User: My target is signal peptidase I from Ruminococcus: MFVFTFAVNLVRVDGISMEDTLFDNDRLIIRSLFYKPKNGDIVVCSSDALGELIIKRVIALGGQHVMIDYEAGTVSVDGEVCDEPFLKYHALNDSDSFDKTFYKPEKGVYEYDVPEGYVFLMGDNRDHSNDSRRFGAVSENAVIGKAVFRFYSERAKTGKIK
My starting design is a 65-residue minibinder: MKKEEFFKELYEEYGDENPEAIDDFEEHFNDESYQELLEVIVEEFDLKDKEEAAKVLLFLFFQEV

Modelled complex:
């Protein structure tokens, strides 16, 4: 077997897109080995669209349907409204920069069918995140791992990441 | 494996190459936070106990630069 595998990686958060779940300069442990994405996980991915590593929450997996209702302030996956206790606020601003194939401004909704082998990502800081609402779902092959532990923060307690 | 033993093993494996990175990592842990990390690793990898979790953590890659 030809795999030199790291069970974990260390990363530093750069930016605000996951506030108030993760803060700028937080230091995290990322589980990489044998990781398969699950709804609700916080993941680090390489992003071809942004040319950098990103950290976002998995909202939906391949084969699932996402609906964002900006009037109701809700996110639904496969017709079930998500309980989003991690949010400080719900997304209030629809955007002209969202992919127009999927955003229907006359209905105030964004809908997306996630292809198999992909994940749909959103930042917890909903109006301050460049994510799948703009560039679509990300291949599972681009997922580096799941954020599982914060070992340093200027603003939050260390420990398990929810 | 206790925190001191874990870091001793980590220094034995990587200390010649990355002593400052190991020092930086170690300074963020006390006994309580080390045990919390082991609990998380037990959960994430579905391991038998914290001894196995500590061994899994020794497959740590320091990406310094």
């Amino acid at each position: 077997m030809f795999v030199f595998t790291f069970a974990v990686n260390l990363v530093r958060v750069d930016g605000i897109s996951m506030e108030d779940t993760l803060f700028d300069n937080d230091r995290l442990i990322i589980r990489s080995l044998f990781y398969k994405p699950k709804n609700g996980d916080i993941v680090v991915c390489s992003s071809d669209a942004l040319g950098e590593l990103i950290i976002k929450r998995v909202i939906a997996l391949g084969g699932q349907h996402v609906m964002i209702d900006y009037e109701a302030g809700t996110v639904s996956v496969d017709g079930e409204v998500c309980d989003e206790p991690f949010l400080k606020y719900h997304a209030l601003n629809d955007s002209d920069s969202f992919d127009k194939t999927f955003y229907k401004p006359e209905k105030g909704v964004y809908e997306y069918d996630v292809p198999e082998g992909y994940v749909f990502l959103m930042g917890d800081n909903r109006d301050h995140s460049n994510d799948s609402r703009r560039f679509g779902a990300v291949s599972e092959n681009a997922v580096i791992g799941k954020a599982v532990f914060r070992f340093y923060s200027e603003r939050a307690k260390t420990g398990k990441i929810k | 494996m206790k925190k001191e033993e874990f870091f001793k093993e980590l220094y034995e494996e990587y200390g010649d190459e990355n002593p400052e990175a190991i020092d930086d990592f170690e300074e963020h842990f006390n006994d309580e936070s080390y045990q919390e990390l082991l609990e998380v690793i037990v959960e994430e990898f579905d391991l038998k106990d914290k001894e196995e979790a500590a061994k899994v953590l020794l497959f740590l890659f320091f990406q310094e630069v």
Where does it sit?

Model: Every structure and binding outcome here is a computational prediction, not a measurement. The binder covers a largely hydrophobic patch of target strands and loops. Binder F25 and H28, in helix 2, lie against target F151. In helix 3, binder L37 and V40 meet target F149, while binder E44 forms salt bridges with target R31 and K146. The binder's C-terminal strand touches target F6 and V8.

User: I only have budget for variants that improve binding. Does F45Y+F61E qualify?

Model: It doesn't; predicted binding drops sharply. Binder F45 in helix 3 rests against target A7, R31 and L33, and binder F61 in the strand against target F6. The variant cannot be placed reliably. Added polarity at these greasy contacts may be responsible, but neither change is isolated.

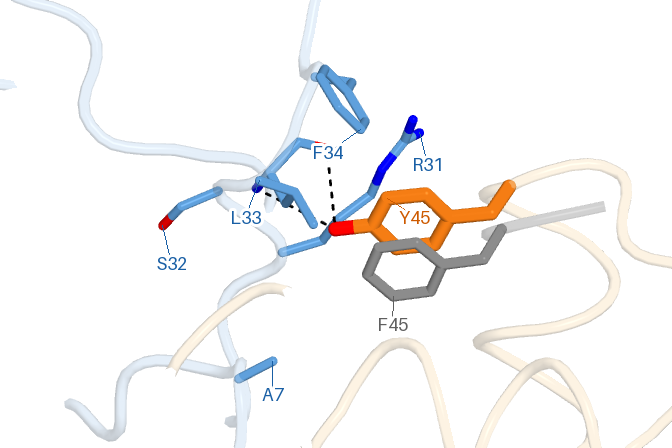
F45Y, with the old side chain gray, the new one orange, and target residues including A7, R31 and L33 blue. Here and below, any dashes link polar atoms that lie close in one sampled model; only those that persist from model to model count as bonds in the text.

User: Would ordering H28W+L37F give me a better binder than I have now?

Model: No, a far worse one is predicted. Binder W28 keeps target F151 but trades Y152 for R27, while binder F37 still meets target I29 and F149. The binder shifts, and its F25 loses target L10, I29 and F151, suggesting that the extra bulk displaces helix 2.

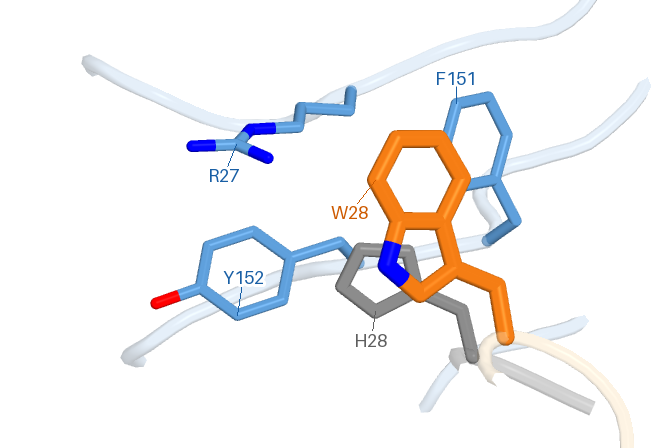
H28W beside target R27, F151 and Y152.

User: Does S33D do anything to binding at all?

Model: Yes, it weakens predicted binding. Binder S33 in helix 3 only grazes target F149; aspartate sits against it and hydrogen-bonds to target T158. Other contacts appear too, but binder V40 loses target F149 and binder F61 loses target F6, which may outweigh the gains.

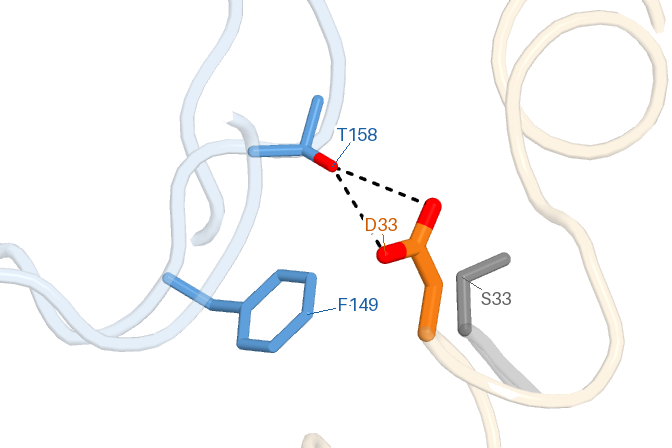
S33D with target F149 and T158.

User: Evaluate the effect of F25G+F45V on affinity for the target.

Model: Predicted affinity falls steeply, and no dependable bound arrangement emerges. Glycine removes the ring covering target L10, I29 and F151, while valine shortens the side chain reaching target A7, R31 and L33. Either loss of hydrophobic surface could explain it.

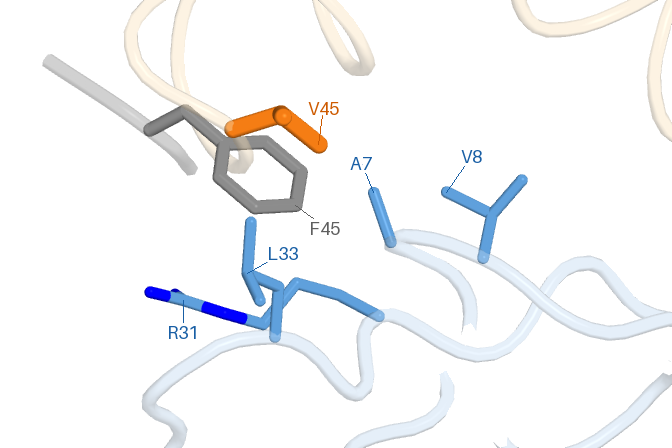
F45V among target A7, V8, R31 and L33.

User: Does F61R+V65Q qualify for my budget?

Model: It qualifies; predicted binding goes up, making this the working design. Binder R61 still touches target F6 and adds backbone hydrogen bonds with target V8 and L10. At the binder's tip, Q65 reaches target R12, where valine had no steady partner. Binder F59 and Q63 also gain backbone bonds to the target strand. This strand pairing probably explains the gain, though neither change can take sole credit.

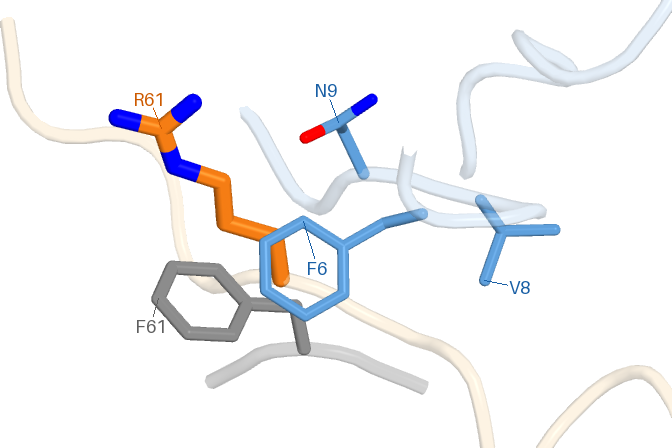
F61R alongside target F6, V8 and N9.

User: Would adding V40F+F59S give me a better binder?

Model: No, the prediction is a worse binder. Binder F40 keeps valine's target partners, V148, F149 and K160. In the binder's loop, S59 exchanges backbone pairing with target A7 and V8 for contacts with target F4 and T5. Binder E43 also loses its salt bridge to target K160. Frayed pairing or crowding around helix 3 could be the cause.

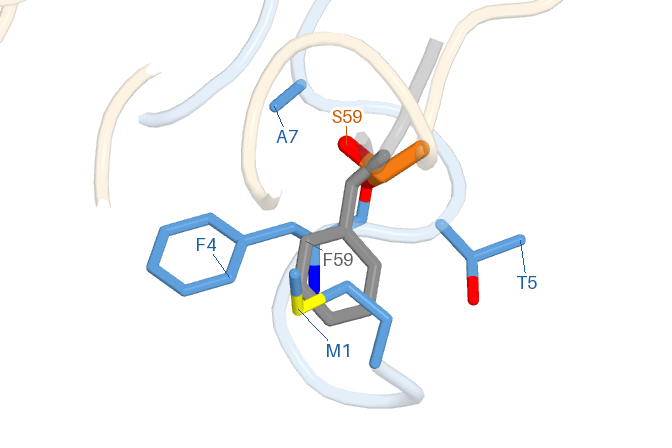
F59S near target F4, T5 and A7.

User: Does V40W+V56Y affect binding at all?

Model: Yes, it greatly weakens modelled binding. Binder W40 retains the same target neighbours, and position 56 in helix 4 goes from brushing target A7 to resting on target F6. However, binder F25, H28 and F29 lose target I29, F151 and F149, respectively. The larger rings may prop the interface open.

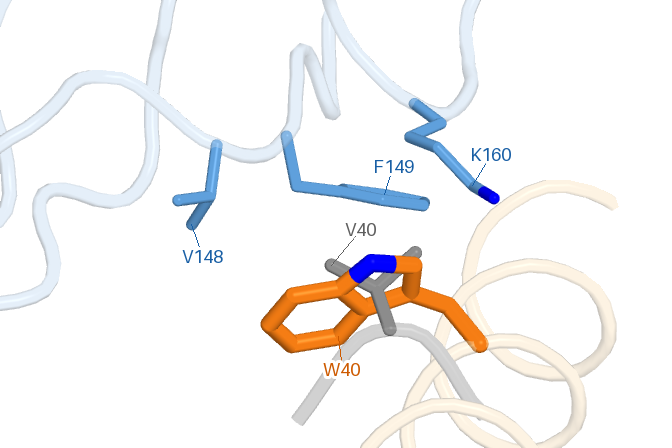
V40W against target V148, F149 and K160.

User: Evaluate the effect of Q63M on affinity.

Model: Computed affinity decreases sharply. Binder Q63, in the strand, touches target N9 and V11 and pairs with the backbone of target L10. With methionine, the binder's placement becomes uncertain. Methionine can make the same backbone bonds, so the contacts leave this unexplained.

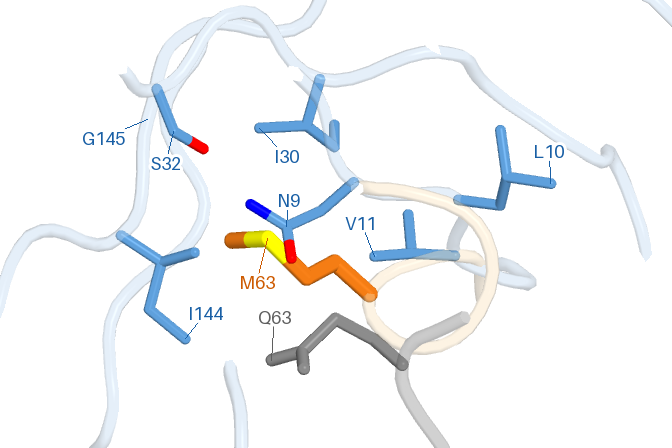
Q63M laid onto the earlier design's pose, near target N9, L10, V11 and I144.

User: Is F29L worth a place in my budget?

Model: It is; predicted binding rises, and F29L joins the working design. Binder F29, in a loop, lies against target F149 and F151, whereas leucine only skims them. Elsewhere, binder L60 gains target L10. The smaller side chain may let the rest of the interface settle.

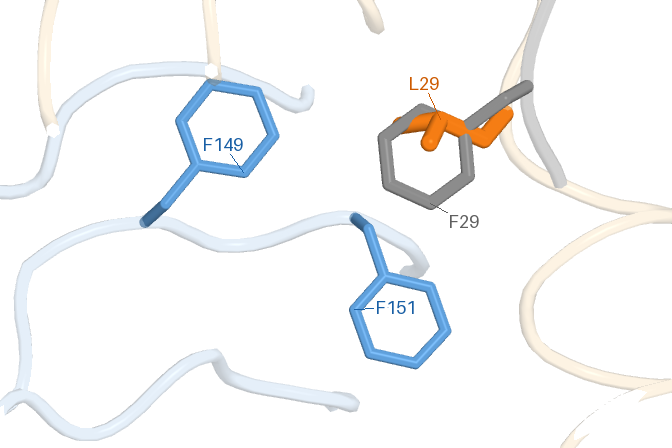
F29L beside target F149 and F151.

User: Would ordering L60V+Q63M improve on what I have?

Model: Yes, a better binder is predicted, and both changes carry forward. Binder V60 keeps leucine's contacts with target V8 and L10. Binder M63 gives up a hydrogen bond to target N9, preserves the backbone pairing and reaches hydrophobic target I144. Q63M fares badly in its earlier step, so context appears to matter: strand-favoring valine, the inherited F29L, or both may accommodate it.

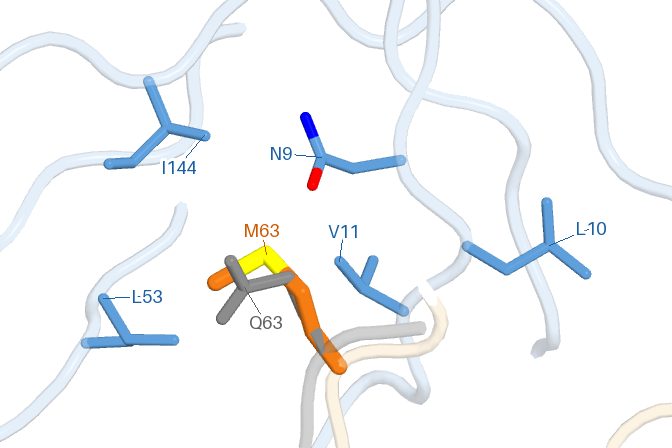
Q63M with target N9, L10, V11, L53 and I144.

User: Does H28Y+R61I make any difference to binding?

Model: Yes, it is predicted to weaken it severely. Binder Y28 still meets target F151 and Y152. Binder I61 keeps target F6 and the backbone bonds but loses target N9. That small difference hardly explains so large a drop.

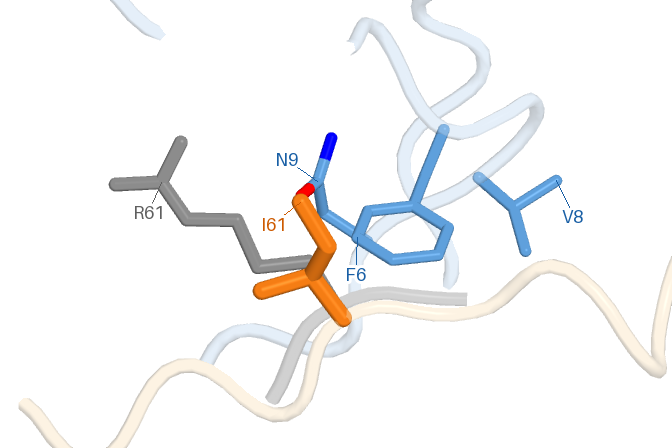
R61I next to target F6, V8 and N9.

User: How does F45Y+F62Y affect affinity?

Model: Expected affinity decreases. Binder Y45 adds hydrogen bonds to the backbone of target A7 and L33 but loses target V8. In the binder's strand, Y62 touches target L10 as phenylalanine does. The new bonds may not repay the cost of taking hydroxyl groups out of water.

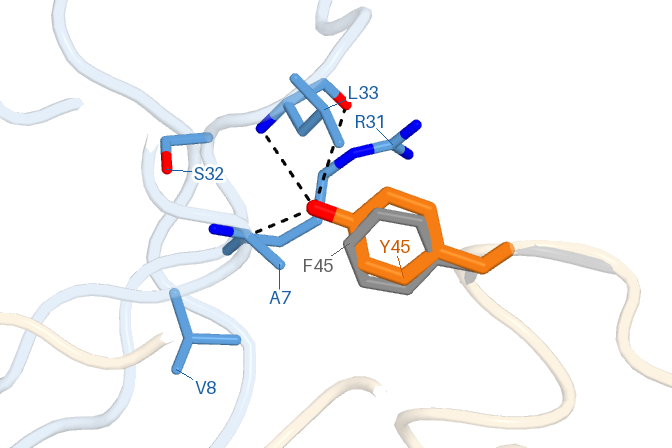
F45Y amid target A7, V8, R31 and L33.

User: Does E44V+R61M earn any of my budget?

Model: It doesn't; predicted binding plunges, with no trustworthy placement on the target. Valine cannot form binder E44's salt bridges to target R31 and K146, and methionine replaces the arginine lying along target F6 and N9. Lost charge pairing is a plausible cause, though this step doesn't separate the changes.

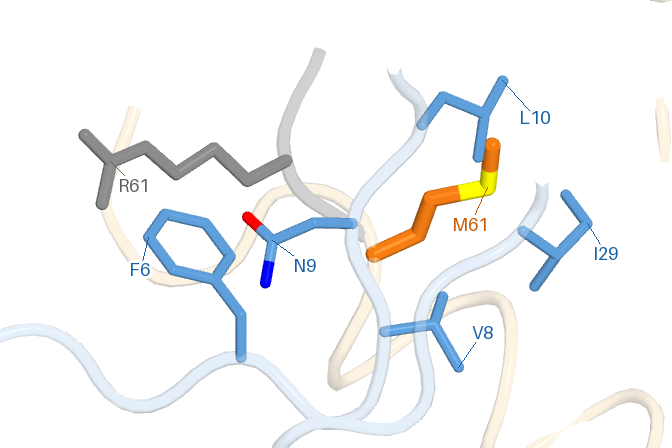
R61M laid onto the earlier design's pose, near target F6, V8, N9 and L10.

User: Would E36D+V40D be a better binder to order?

Model: No, it is expected to be much worse, and its position on the target is unresolved. Binder E36 and V40 both lean on target F149, with V40 also meeting target V148 and K160. Aspartate at 40 would put charge against hydrophobic surface, and both aspartates could destabilize helix 3.

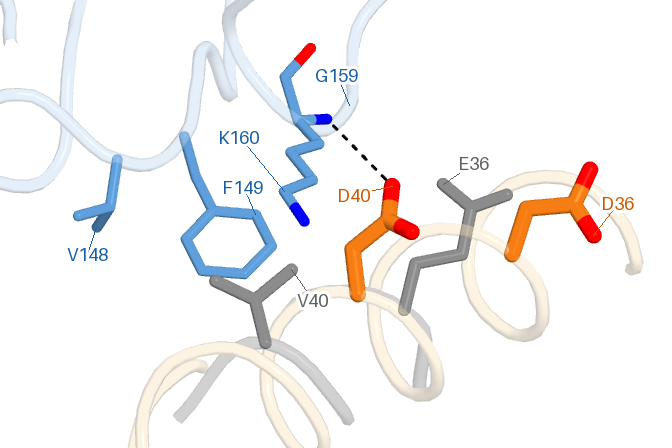
E36D+V40D with target V148, F149, G159 and K160.

User: Does H28W+L29Y do anything to binding?

Model: Yes, modelled binding is far weaker. Binder W28 keeps target F151 but swaps Y152 for F149, while binder Y29 loses even leucine's light touch on the target. This corner may have little room for larger rings.

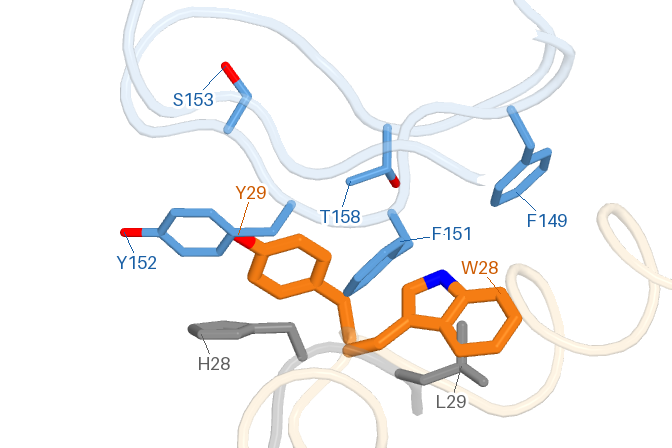
H28W+L29Y near target F149, F151 and Y152.

User: Evaluate what F59Y+F62D does to affinity.

Model: Predicted affinity decreases. Binder position 59 loses its backbone pairing with target A7 and V8, and binder position 62 loses target L10. The binder shifts, and its F45 and V60 both leave target V8. Aspartate suits neither a strand nor a leucine neighbour, which may contribute.

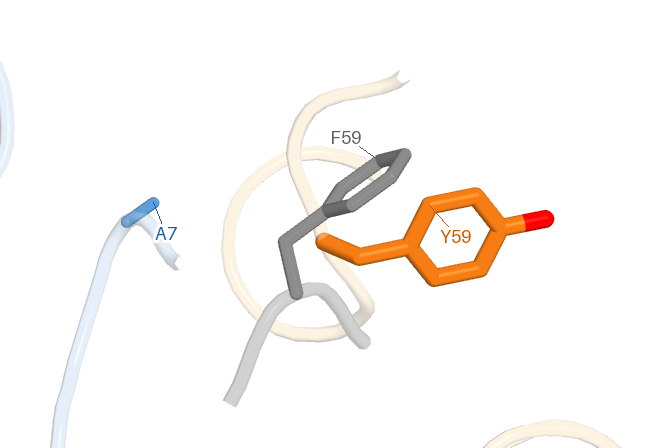
F59Y beside target A7.

User: Does E44W qualify as an improvement worth paying for?

Model: It doesn't; computed binding falls a long way. Tryptophan lies against target R31, K146 and V148, but glutamate's salt bridges and the backbone hydrogen bond to target R31 disappear. Binder V40 and F45 lose contacts too. This single change suggests that bulk cannot replace an acid at this basic spot.

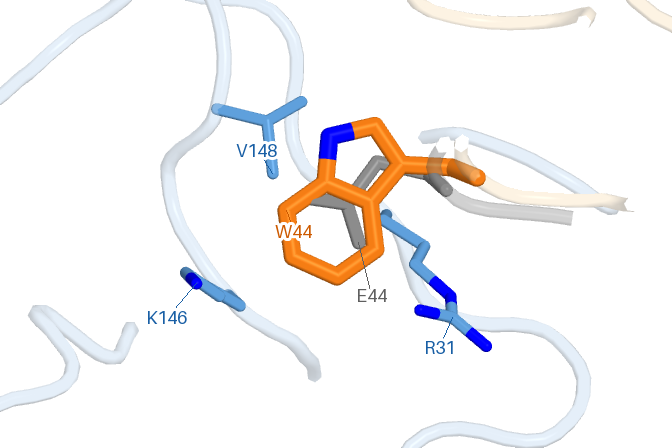
E44W against target R31, K146 and V148.

User: Would ordering E36A+R61I get me a better binder?

Model: No, the prediction is a far worse one. Binder A36 still touches target F149. Binder I61 keeps target F6 but loses target N9 and the backbone bonds to target V8 and L10. Both steps containing R61I fare badly, which casts suspicion on isoleucine, although it never appears alone.

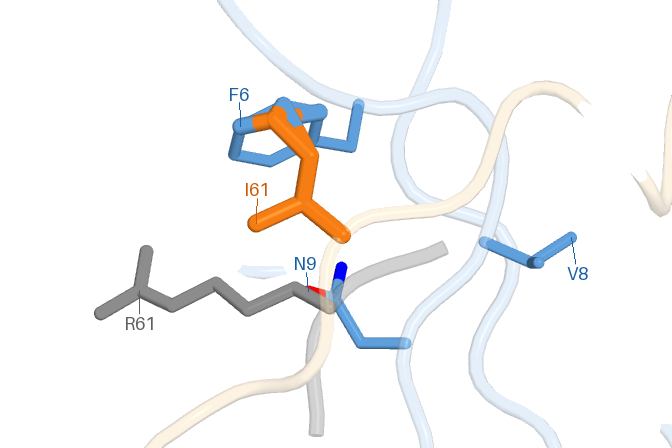
R61I with target F6, V8 and N9.

User: Which design comes out best overall?

Model: The one carrying F29L+L60V+R61's new arginine, Q63M and V65Q, written in full as F29L+L60V+F61R+Q63M+V65Q: MKKEEFFKELYEEYGDENPEAIDDFEEHLNDESYQELLEVIVEEFDLKDKEEAAKVLLFVRFMEQ
It is predicted to bind far better than the start, with a confidently modelled interface.

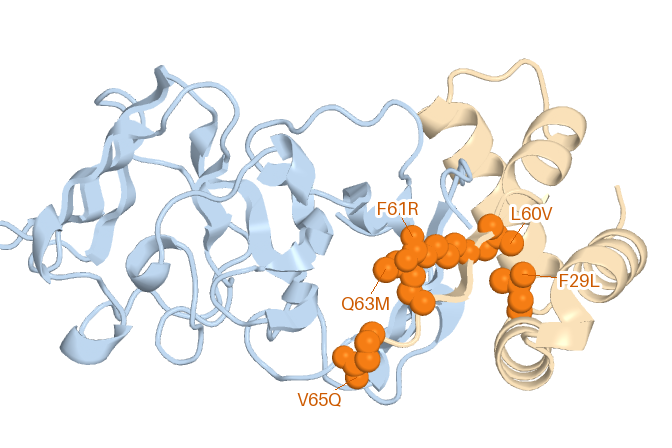
The whole final complex, with the target pale blue, the binder pale orange and the side chains that differ from the start as orange spheres.

User: What does this target want from a binder?

Model: The predictions favor backbone pairing between binder residues 59 to 63 and the target stretch from A7 to L10. The preferred combination has hydrophobic V60 and F62 on target L10, long R61 along target F6 and N9, and M63 reaching target I144, though methionine is favored only alongside binder L29 and V60.

On the helices, they favor binder F25 and L37 over target I29, compact V40 against target V148 and F149, and F45 near target A7 and L33. Binder acids face the target's basic residues: above all E44 with target R31 and K146, plus E43 with target K160 and D24 with target R27.

The predictions disfavor losing the acid at binder position 44 or adding one at 33. With less certainty, because the changes come in pairs, they also disfavor larger rings at binder positions 28, 37 and 40, aspartate at 40 or 62, and replacing F25, F45, F59 or R61. Additional contacts alone do not ensure better predicted binding, especially when existing packing or strand pairing is lost.